# Mutating a minibinder against Craniofacial development 2-like protein

The target is Craniofacial development 2-like protein.

Target sequence: MCSGLTTDLQQIDDVRRTAVIDRELSRLNVDIAALQETRLADNGTIREVSYTFYWQGKPLDQPRQYGVGFAVNMLVSFVEPPTAGTERLLTLRLSTPSGPVNILSAYAPTLCSTAEEKDKFYQTLEEAISRIPSTDGLYLLGDFNARVGADHEA

Starting binder sequence: LKRYIIKPDKKEVPEEILKNPEKYQLVILINIHKIKDGLELTITPVYRNEKMEPVFTGKKFILKL

Predicted structure:
């Protein structure tokens, strides 16, 4: 009974944050935004005025930390909804004239993060990349170090 | 196919942002333009404060798809 009230207040605050972001992105005429530090729990989708928001965060029973997401302008019709991710990694797939392109938004651990956190993130990243068809385009967005791989920033 | 990496150049990011990551949010803006042979994406990394005001705009990346 008491725990439900706390969750409800956080959900109200979450909706206000997406509404603010929706208005700013609309003013700037942005097509897609990759978002970090969303601090939204679980995963889900919310439709605002101009943008559909997709997010991935930590389970509800954990502190709200990190969280990644995408805001996609509803006028952009060639976007596939994101697949399963983590609070640090989310993938958006675009159906372009030259074939599918995968946009991976990554919120990498910092230099101060534990080795365990870093290893887990980069393992998750490599697993996600391994599931992408070799014929697809792949673009990694985010702030991460050289552990991403040897293919470079080409 | 090779992976392409798009990230802010940390040497250009103000030290205030690097030292206080919890006060800022990296938002990567993507604009899409139809071009003769496909799509062109303009990708702009932007750090914003808690009010979503831009405090640093990084170098743009242009991708032709």
């Amino acid at each position: 009974m008491c725990s439900g009230l706390t969750t409800d207040l956080q959900q109200i605050d979450d909706v206000r944050r997406t509404a603010v972001i929706d208005r700013e992105l609309s003013r700037l005429n942005v097509d897609i935004a990759a978002l970090q530090e969303t601090r939204l729990a679980d995963n889900g989708t919310i439709r605002e005025v101009s943008y559909t928001f997709y997010w991935q965060g930590k389970p509800l029973d954990q502190p709200r930390q990190y969280g990644v997401g995408f805001a996609v302008n509803m006028l952009v019709s060639f976007v596939e909804p994101p697949t399963a991710g983590t609070e640090r990694l989310l993938t958006l797939r675009l159906s372009t004239p030259s074939g599918p392109v995968n946009i991976l938004s990554a919120y990498a651990p910092t230099l101060c993060s534990t080795a365990e956190e870093k290893d887990k993130f980069y393992q998750t990243l490599e697993e996600a990349i391994s599931r992408i068809p070799s014929t697809d385009g792949l673009y990694l967005l985010g702030d991460f170090n050289a552990r991403v791989g040897a293919d470079h920033e080409a | 196919l090779k992976r392409y990496i798009i990230k802010p150049d940390k040497k250009e990011v103000p030290e205030e942002i690097l030292k206080n990551p919890e006060k800022y949010q990296l938002v990567i803006l993507i604009n899409i333009h139809k071009i003769k042979d496909g799509l062109e994406l303009t990708i702009t990394p932007v750090y914003r404060n808690e009010k979503m005001e831009p405090v640093f705009t990084g170098k743009k990346f242009i991708l032709k798809l």

All structures and binding effects described here are predicted by computation rather than measured in a laboratory.

## The start of the binder's second strand

Q: Binder Leu26 rests against target Gln36. If we swap in Leu26→Lys, is the binder predicted to hold the target any differently?

A: Not really, so the starting sequence remains the working design. Lys26 keeps the packing and adds a backbone hydrogen bond to target Gln36, while binder Lys7 meets target Asp143. Extra contacts need not improve predicted binding.

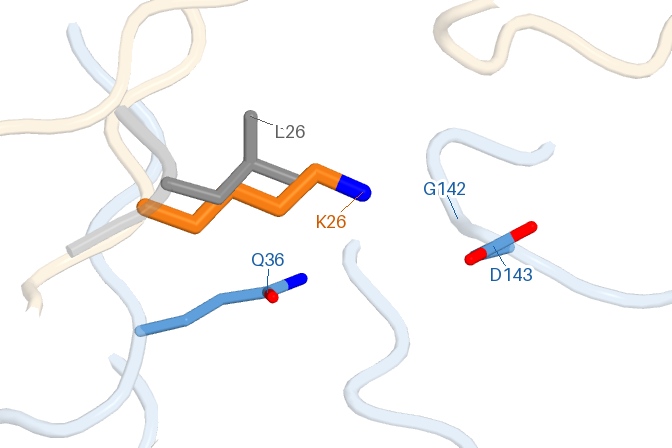
Leu26→Lys beside target Gln36, Gly142 and Asp143, with the old side chain gray, the new one orange and target residues blue. Dashes in these pictures mark polar contacts in a single prediction; a bond that most other predictions lack is treated as absent in the text.

Q: Binder Gln25 touches target Gln36 and hydrogen-bonds to its backbone. Would the Gln25→Asn mutant bind more weakly than the working design, or more strongly?

A: Probably neither; the predictions are roughly equal, and Gln25 stays. The shorter asparagine only grazes target Gln36 and Glu37, suggesting that the original hydrogen bond contributes little.

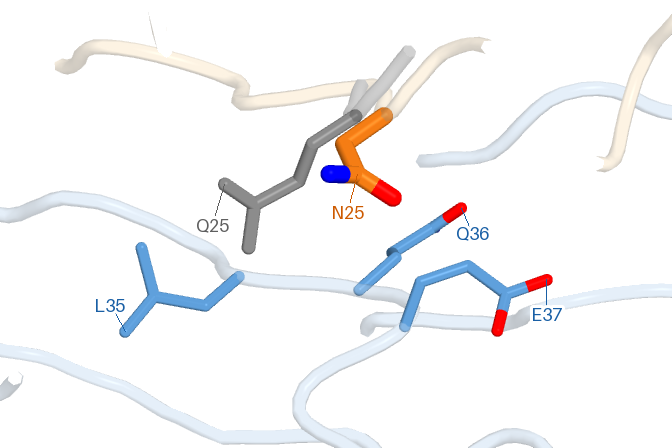
Gln25→Asn beside target Leu35, Gln36 and Glu37.

## Backbone pairing along the first and second strands

Q: Binder Ile6 pairs its backbone with target Leu140 and Gly142 and touches Leu141. Binder Ile30 pairs with target Asp31 and Ile32, packing against the latter. Does Ile6→Trp/Ile30→Pro raise predicted binding?

A: It doesn't; it lowers it sharply, and both mutations are dropped. The binder sits differently, with Trp6 merely brushing target Leu140 and Leu141, and Pro30 against target Ala34, Ile103 and Leu141. Proline lacks a backbone NH for strand pairing and tryptophan is bulky, so either could be responsible.

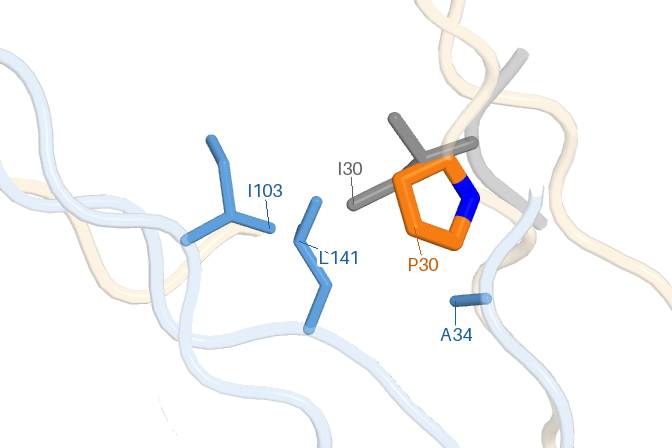
Ile30→Pro near target Ala34, Ile103 and Leu141, with the old binder laid onto the new pose.

Q: Binder Ile32 contacts target Asp31 and Phe78, and its backbone hydrogen-bonds to that aspartate. Is Ile32→Pro a gain-of-affinity mutation?

A: No, predicted affinity falls steeply, and isoleucine stays. Pro32 touches the same residues but loses the hydrogen bond. Binder Ile30 also loses its backbone bond to target Asp31, and binder Leu39 leaves target Pro97. Proline probably disrupts pairing beyond its own position.

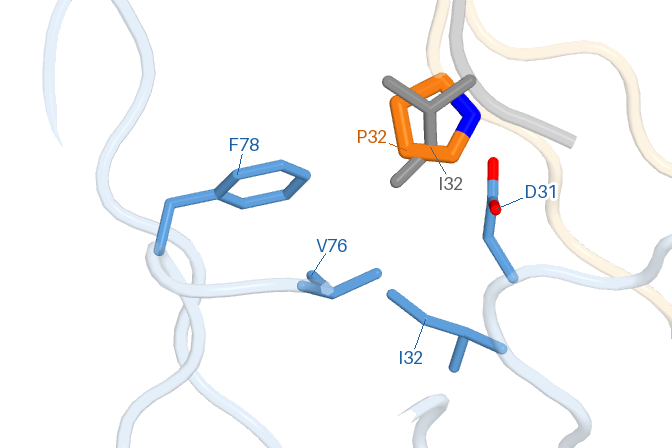
Binder Ile32→Pro among target Asp31, Ile32, Val76 and Phe78.

Q: Binder Ile6 lies against target Leu141, between its backbone partners Leu140 and Gly142. With Ile6→Phe, does the binder hold on any differently?

A: Not really; the modelled hold is much as before, and Ile6 stays. Phe6 touches target Tyr139 and Leu141 and pairs with Leu140, but no longer with Gly142. Added packing may offset the lost bond.

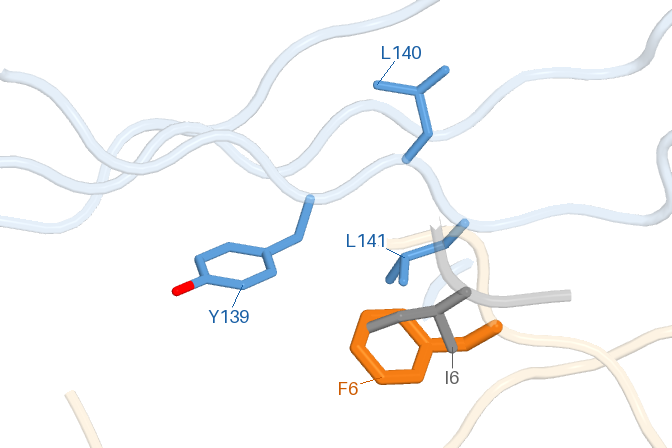
Ile6→Phe against target Tyr139, Leu140 and Leu141.

Q: Binder Tyr4 leans on target Tyr139 and makes backbone hydrogen bonds with target Leu138 and Leu140. Would Tyr4→Gly bind more weakly or more strongly?

A: More strongly, by prediction, and this mutant becomes the working design. Gly4 keeps the backbone bonds without the side-chain packing. The contacts do not explain the gain, though removing the ring may let the strands settle together more comfortably.

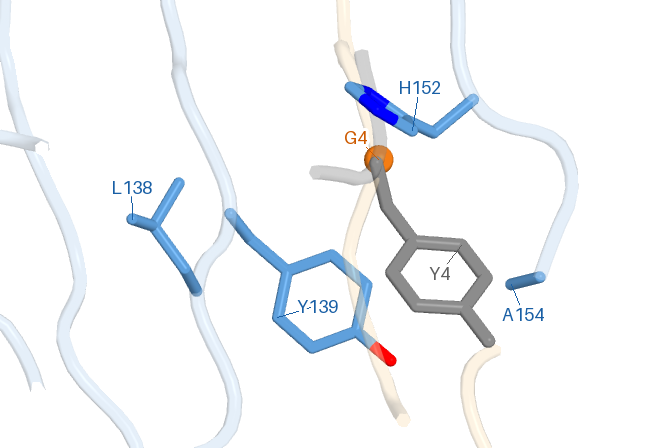
Tyr4→Gly with target Leu138, Tyr139, His152 and Ala154.

## The chain ends and hydrophobic surfaces

Q: Binder Lys2 pairs its backbone with target Leu138, and both it and binder Leu63 touch target Tyr139. Say whether Lys2→Val/Leu63→Met raises binding.

A: It doesn't; predicted binding falls, and neither mutation is kept. Met63 still meets target Tyr139, whereas Val2 touches target Leu138 without the backbone bond or the tyrosine contact. Those losses are a plausible cause, but neither mutation is tested alone.

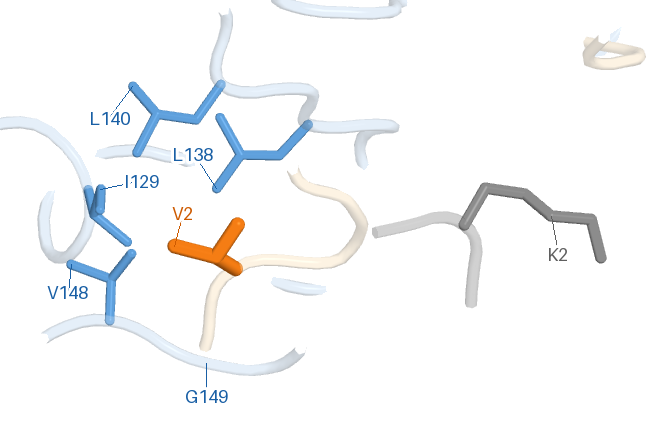
Lys2→Val near target Ile129, Leu138, Leu140, Val148 and Gly149, with the old binder laid onto the new pose.

Q: Binder Val27 contacts target Leu35, while binder Ile28 pairs with target Ala34 and touches Leu141. Does Val27→Ile/Ile28→Phe bring a gain in affinity?

A: Yes, computed affinity improves, and both mutations join the working design. Ile27 stays on target Leu35. Phe28 keeps the backbone bond and spreads across target Ala34, Leu141 and Gly142. The larger hydrophobic side chains probably fill this surface better, although their separate shares are unknown.

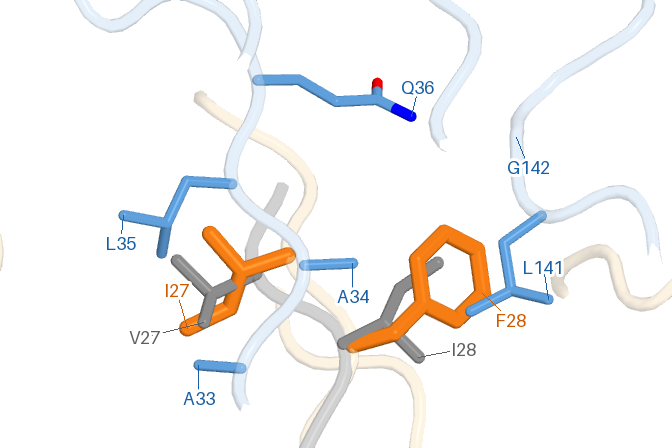
Val27→Ile/Ile28→Phe against target Ala33, Ala34, Leu35, Gln36, Leu141 and Gly142.

Q: Binder Leu63 sits against target Tyr139. If we swap in Leu63→Ile, does the hold change?

A: Not really, in the prediction, so leucine stays. Ile63 keeps the contact, and binder Leu1 now touches target Thr135. Either isomer seems to suit the aromatic ring.

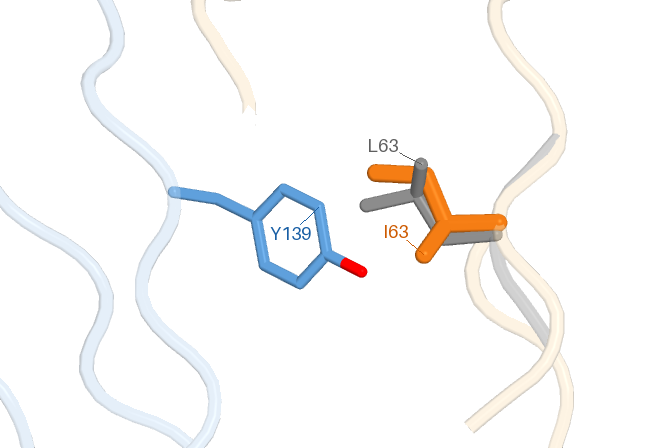
Leu63→Ile beside target Tyr139.

Q: Binder Leu29 touches target Val30, and binder Ile32 touches target Asp31 and Phe78. Would Leu29→Phe/Ile32→Val bind more weakly or more strongly?

A: Weaker binding is expected, so the pair is set aside. Phe29 reaches target Leu25 and Leu28 as well as Val30. Val32 retains the hydrogen bond to target Asp31 and the Phe78 contact, but stops packing against the aspartate. Crowding by the ring or poorer filling by valine could account for the decline.

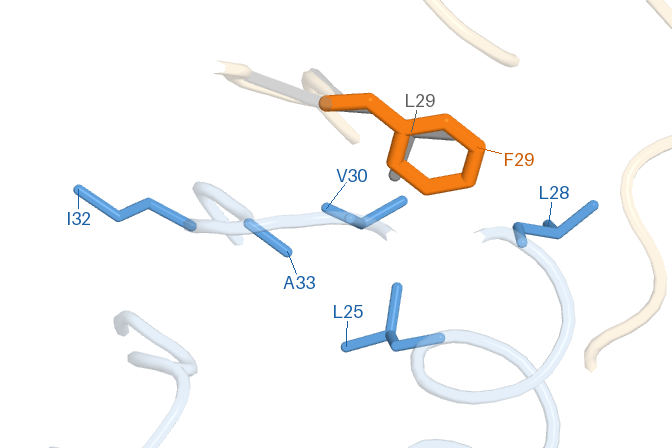
Leu29→Phe among target Leu25, Leu28, Val30, Ile32 and Ala33.

Q: Binder Leu41, on the third strand, only skims target Leu94 and Ile103. Say whether Leu41→Arg raises binding.

A: It doesn't; it greatly lowers predicted binding, and leucine stays. Arg41 lies against target Val101. Binder Gln25 and Asn31 switch hydrogen-bond partners, and binder Ile32 loses its packing with target Asp31. Placing a charge among hydrophobic residues is probably costly, however lightly the leucine touches them.

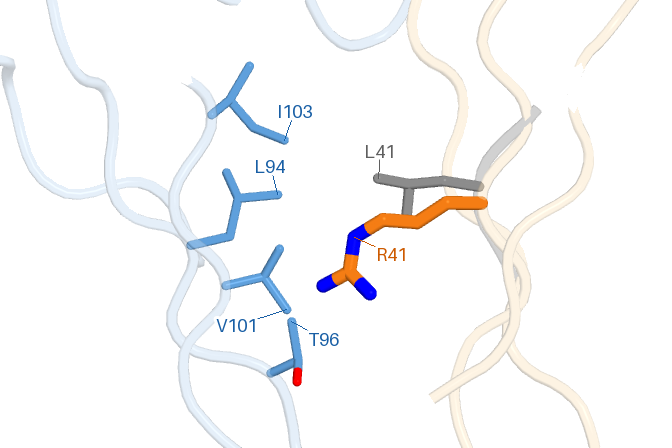
Leu41→Arg near target Leu94, Thr96, Val101 and Ile103.

Q: Binder Leu63 contacts target Tyr139 from the fifth strand. Is Leu63→Val a gain-of-affinity mutation?

A: No, predicted affinity is essentially unchanged, and the working design stands. Val63 still reaches target Tyr139, and binder Ile32 picks up target Val76. A smaller aliphatic side chain appears sufficient here.

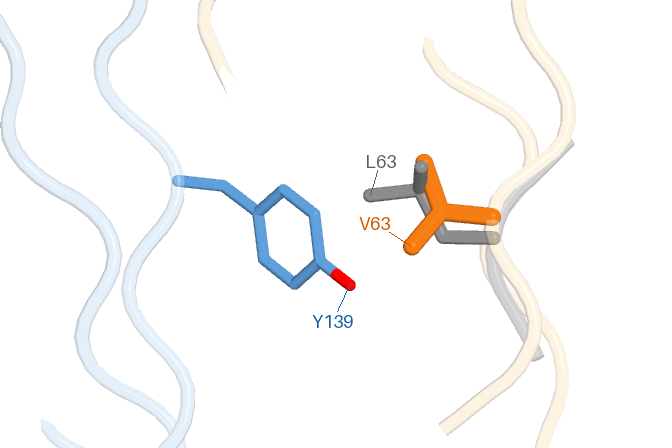
Leu63→Val beside target Tyr139.

## The paired strands and neighboring loops

Q: In the working design, binder Arg3 hydrogen-bonds to the backbone of target Ile132 and Pro133 and touches Leu138. With Arg3→Ser, does the binder hold on any differently?

A: Not really; the computed hold is similar, and arginine stays. Ser3 keeps only the contact with target Leu138, and binder Gln25 stops packing against target Glu37. The arginine's bonds may add little because water can replace them.

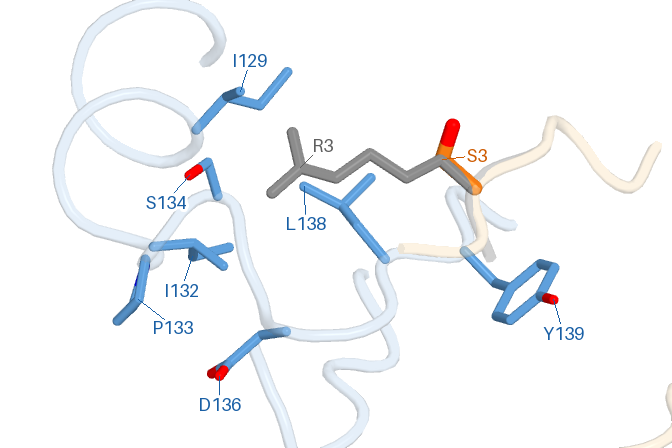
Arg3→Ser with target Ile129, Ile132, Pro133, Ser134, Asp136, Leu138 and Tyr139.

Q: Binder Phe28 covers target Ala34, Leu141 and Gly142 and pairs with that alanine's backbone. Would Phe28→Pro bind more weakly or more strongly?

A: Far more weakly, by prediction, so phenylalanine stays. Pro28 retains a backbone bond with target Ala34 and touches Ala34 and Leu141, but not Gly142. Binder Lys10 loses its salt bridge to target Asp143. Proline likely both underfills the site and strains the strand.

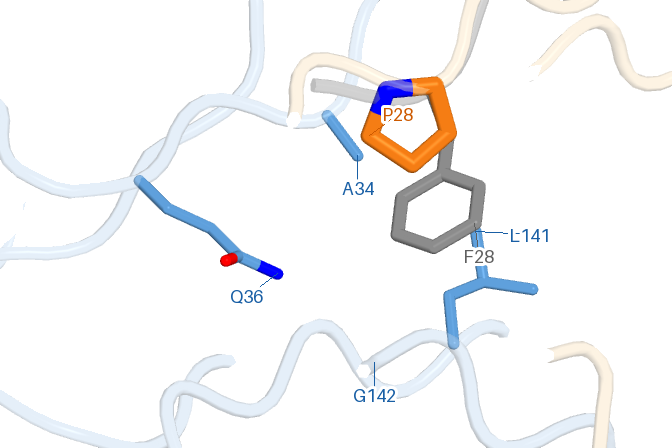
Phe28→Pro against target Ala34, Gln36, Leu141 and Gly142.

Q: Binder Lys7, in a loop, hardly reaches target Gly142. Say whether Lys7→Asn raises binding.

A: It doesn't; modelled binding is flat, and lysine stays. Asn7 contacts target Asp143 and Phe144 and hydrogen-bonds to the latter's backbone. The new bond may only repay the cost of shedding water.

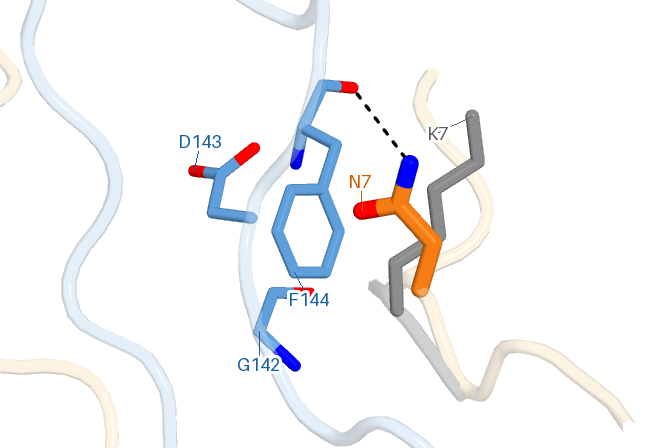
Lys7→Asn beside target Gly142, Asp143 and Phe144.

Q: Binder Leu26 now rests on target Gly142 and Asp143. Binder Ile30 pairs with target Asp31 and Ile32 and packs against the latter. Does Leu26→Lys/Ile30→Val bring a gain in affinity?

A: No, it reduces predicted affinity and is not kept. Lys26 trades its packing for a backbone bond with target Gln36, and binder Gln25 lets go of target Glu37. Val30 keeps the same partners. Leu26→Lys alone is neutral in the starting design, so the cause could be the smaller valine, the lysine's changed surroundings, or both.

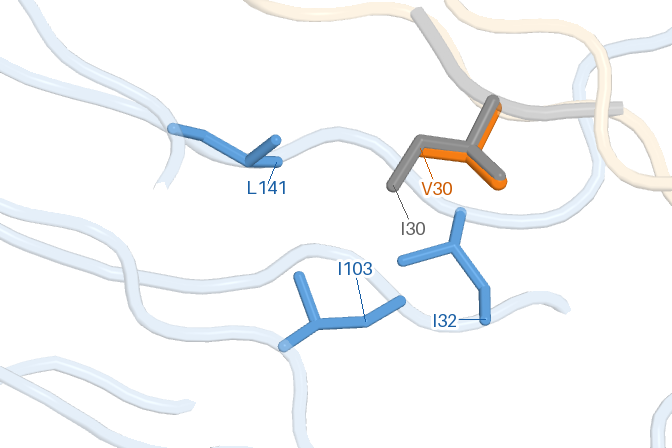
Ile30→Val near target Ile32, Ile103 and Leu141.

## The whole interface

The best design in the series carries Tyr4→Gly/Val27→Ile/Ile28→Phe and is predicted to bind far better than the start.

Final binder sequence: LKRGIIKPDKKEVPEEILKNPEKYQLIFLINIHKIKDGLELTITPVYRNEKMEPVFTGKKFILKL

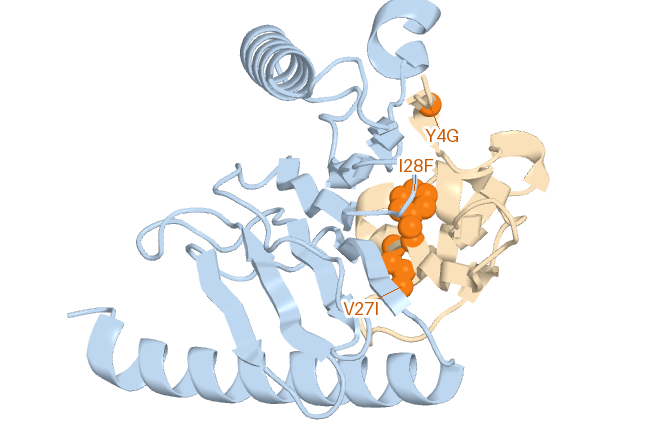
The final complex, with the target pale blue, the binder pale orange and side chains that differ from the start as orange spheres.

The predictions favor a binder that pairs backbones with two stretches of the target. Binder positions 2, 4 and 6 follow target Leu138 to Gly142, while binder positions 28 and 30 follow target Asp31 to Ala34, supported by position 32.

On the binder, they prefer glycine to tyrosine at 4, and favor isoleucine at 27 together with phenylalanine at 28. They support keeping Lys2 and the aliphatic Leu29, Ile30, Ile32 and Leu41. Position 6 accepts isoleucine or phenylalanine, position 63 accepts leucine, isoleucine or valine, and the polar swaps at 3, 7 and 25 matter little. Above all, the predictions argue against proline in the binder's second strand and against arginine at position 41, which faces a hydrophobic patch of the target.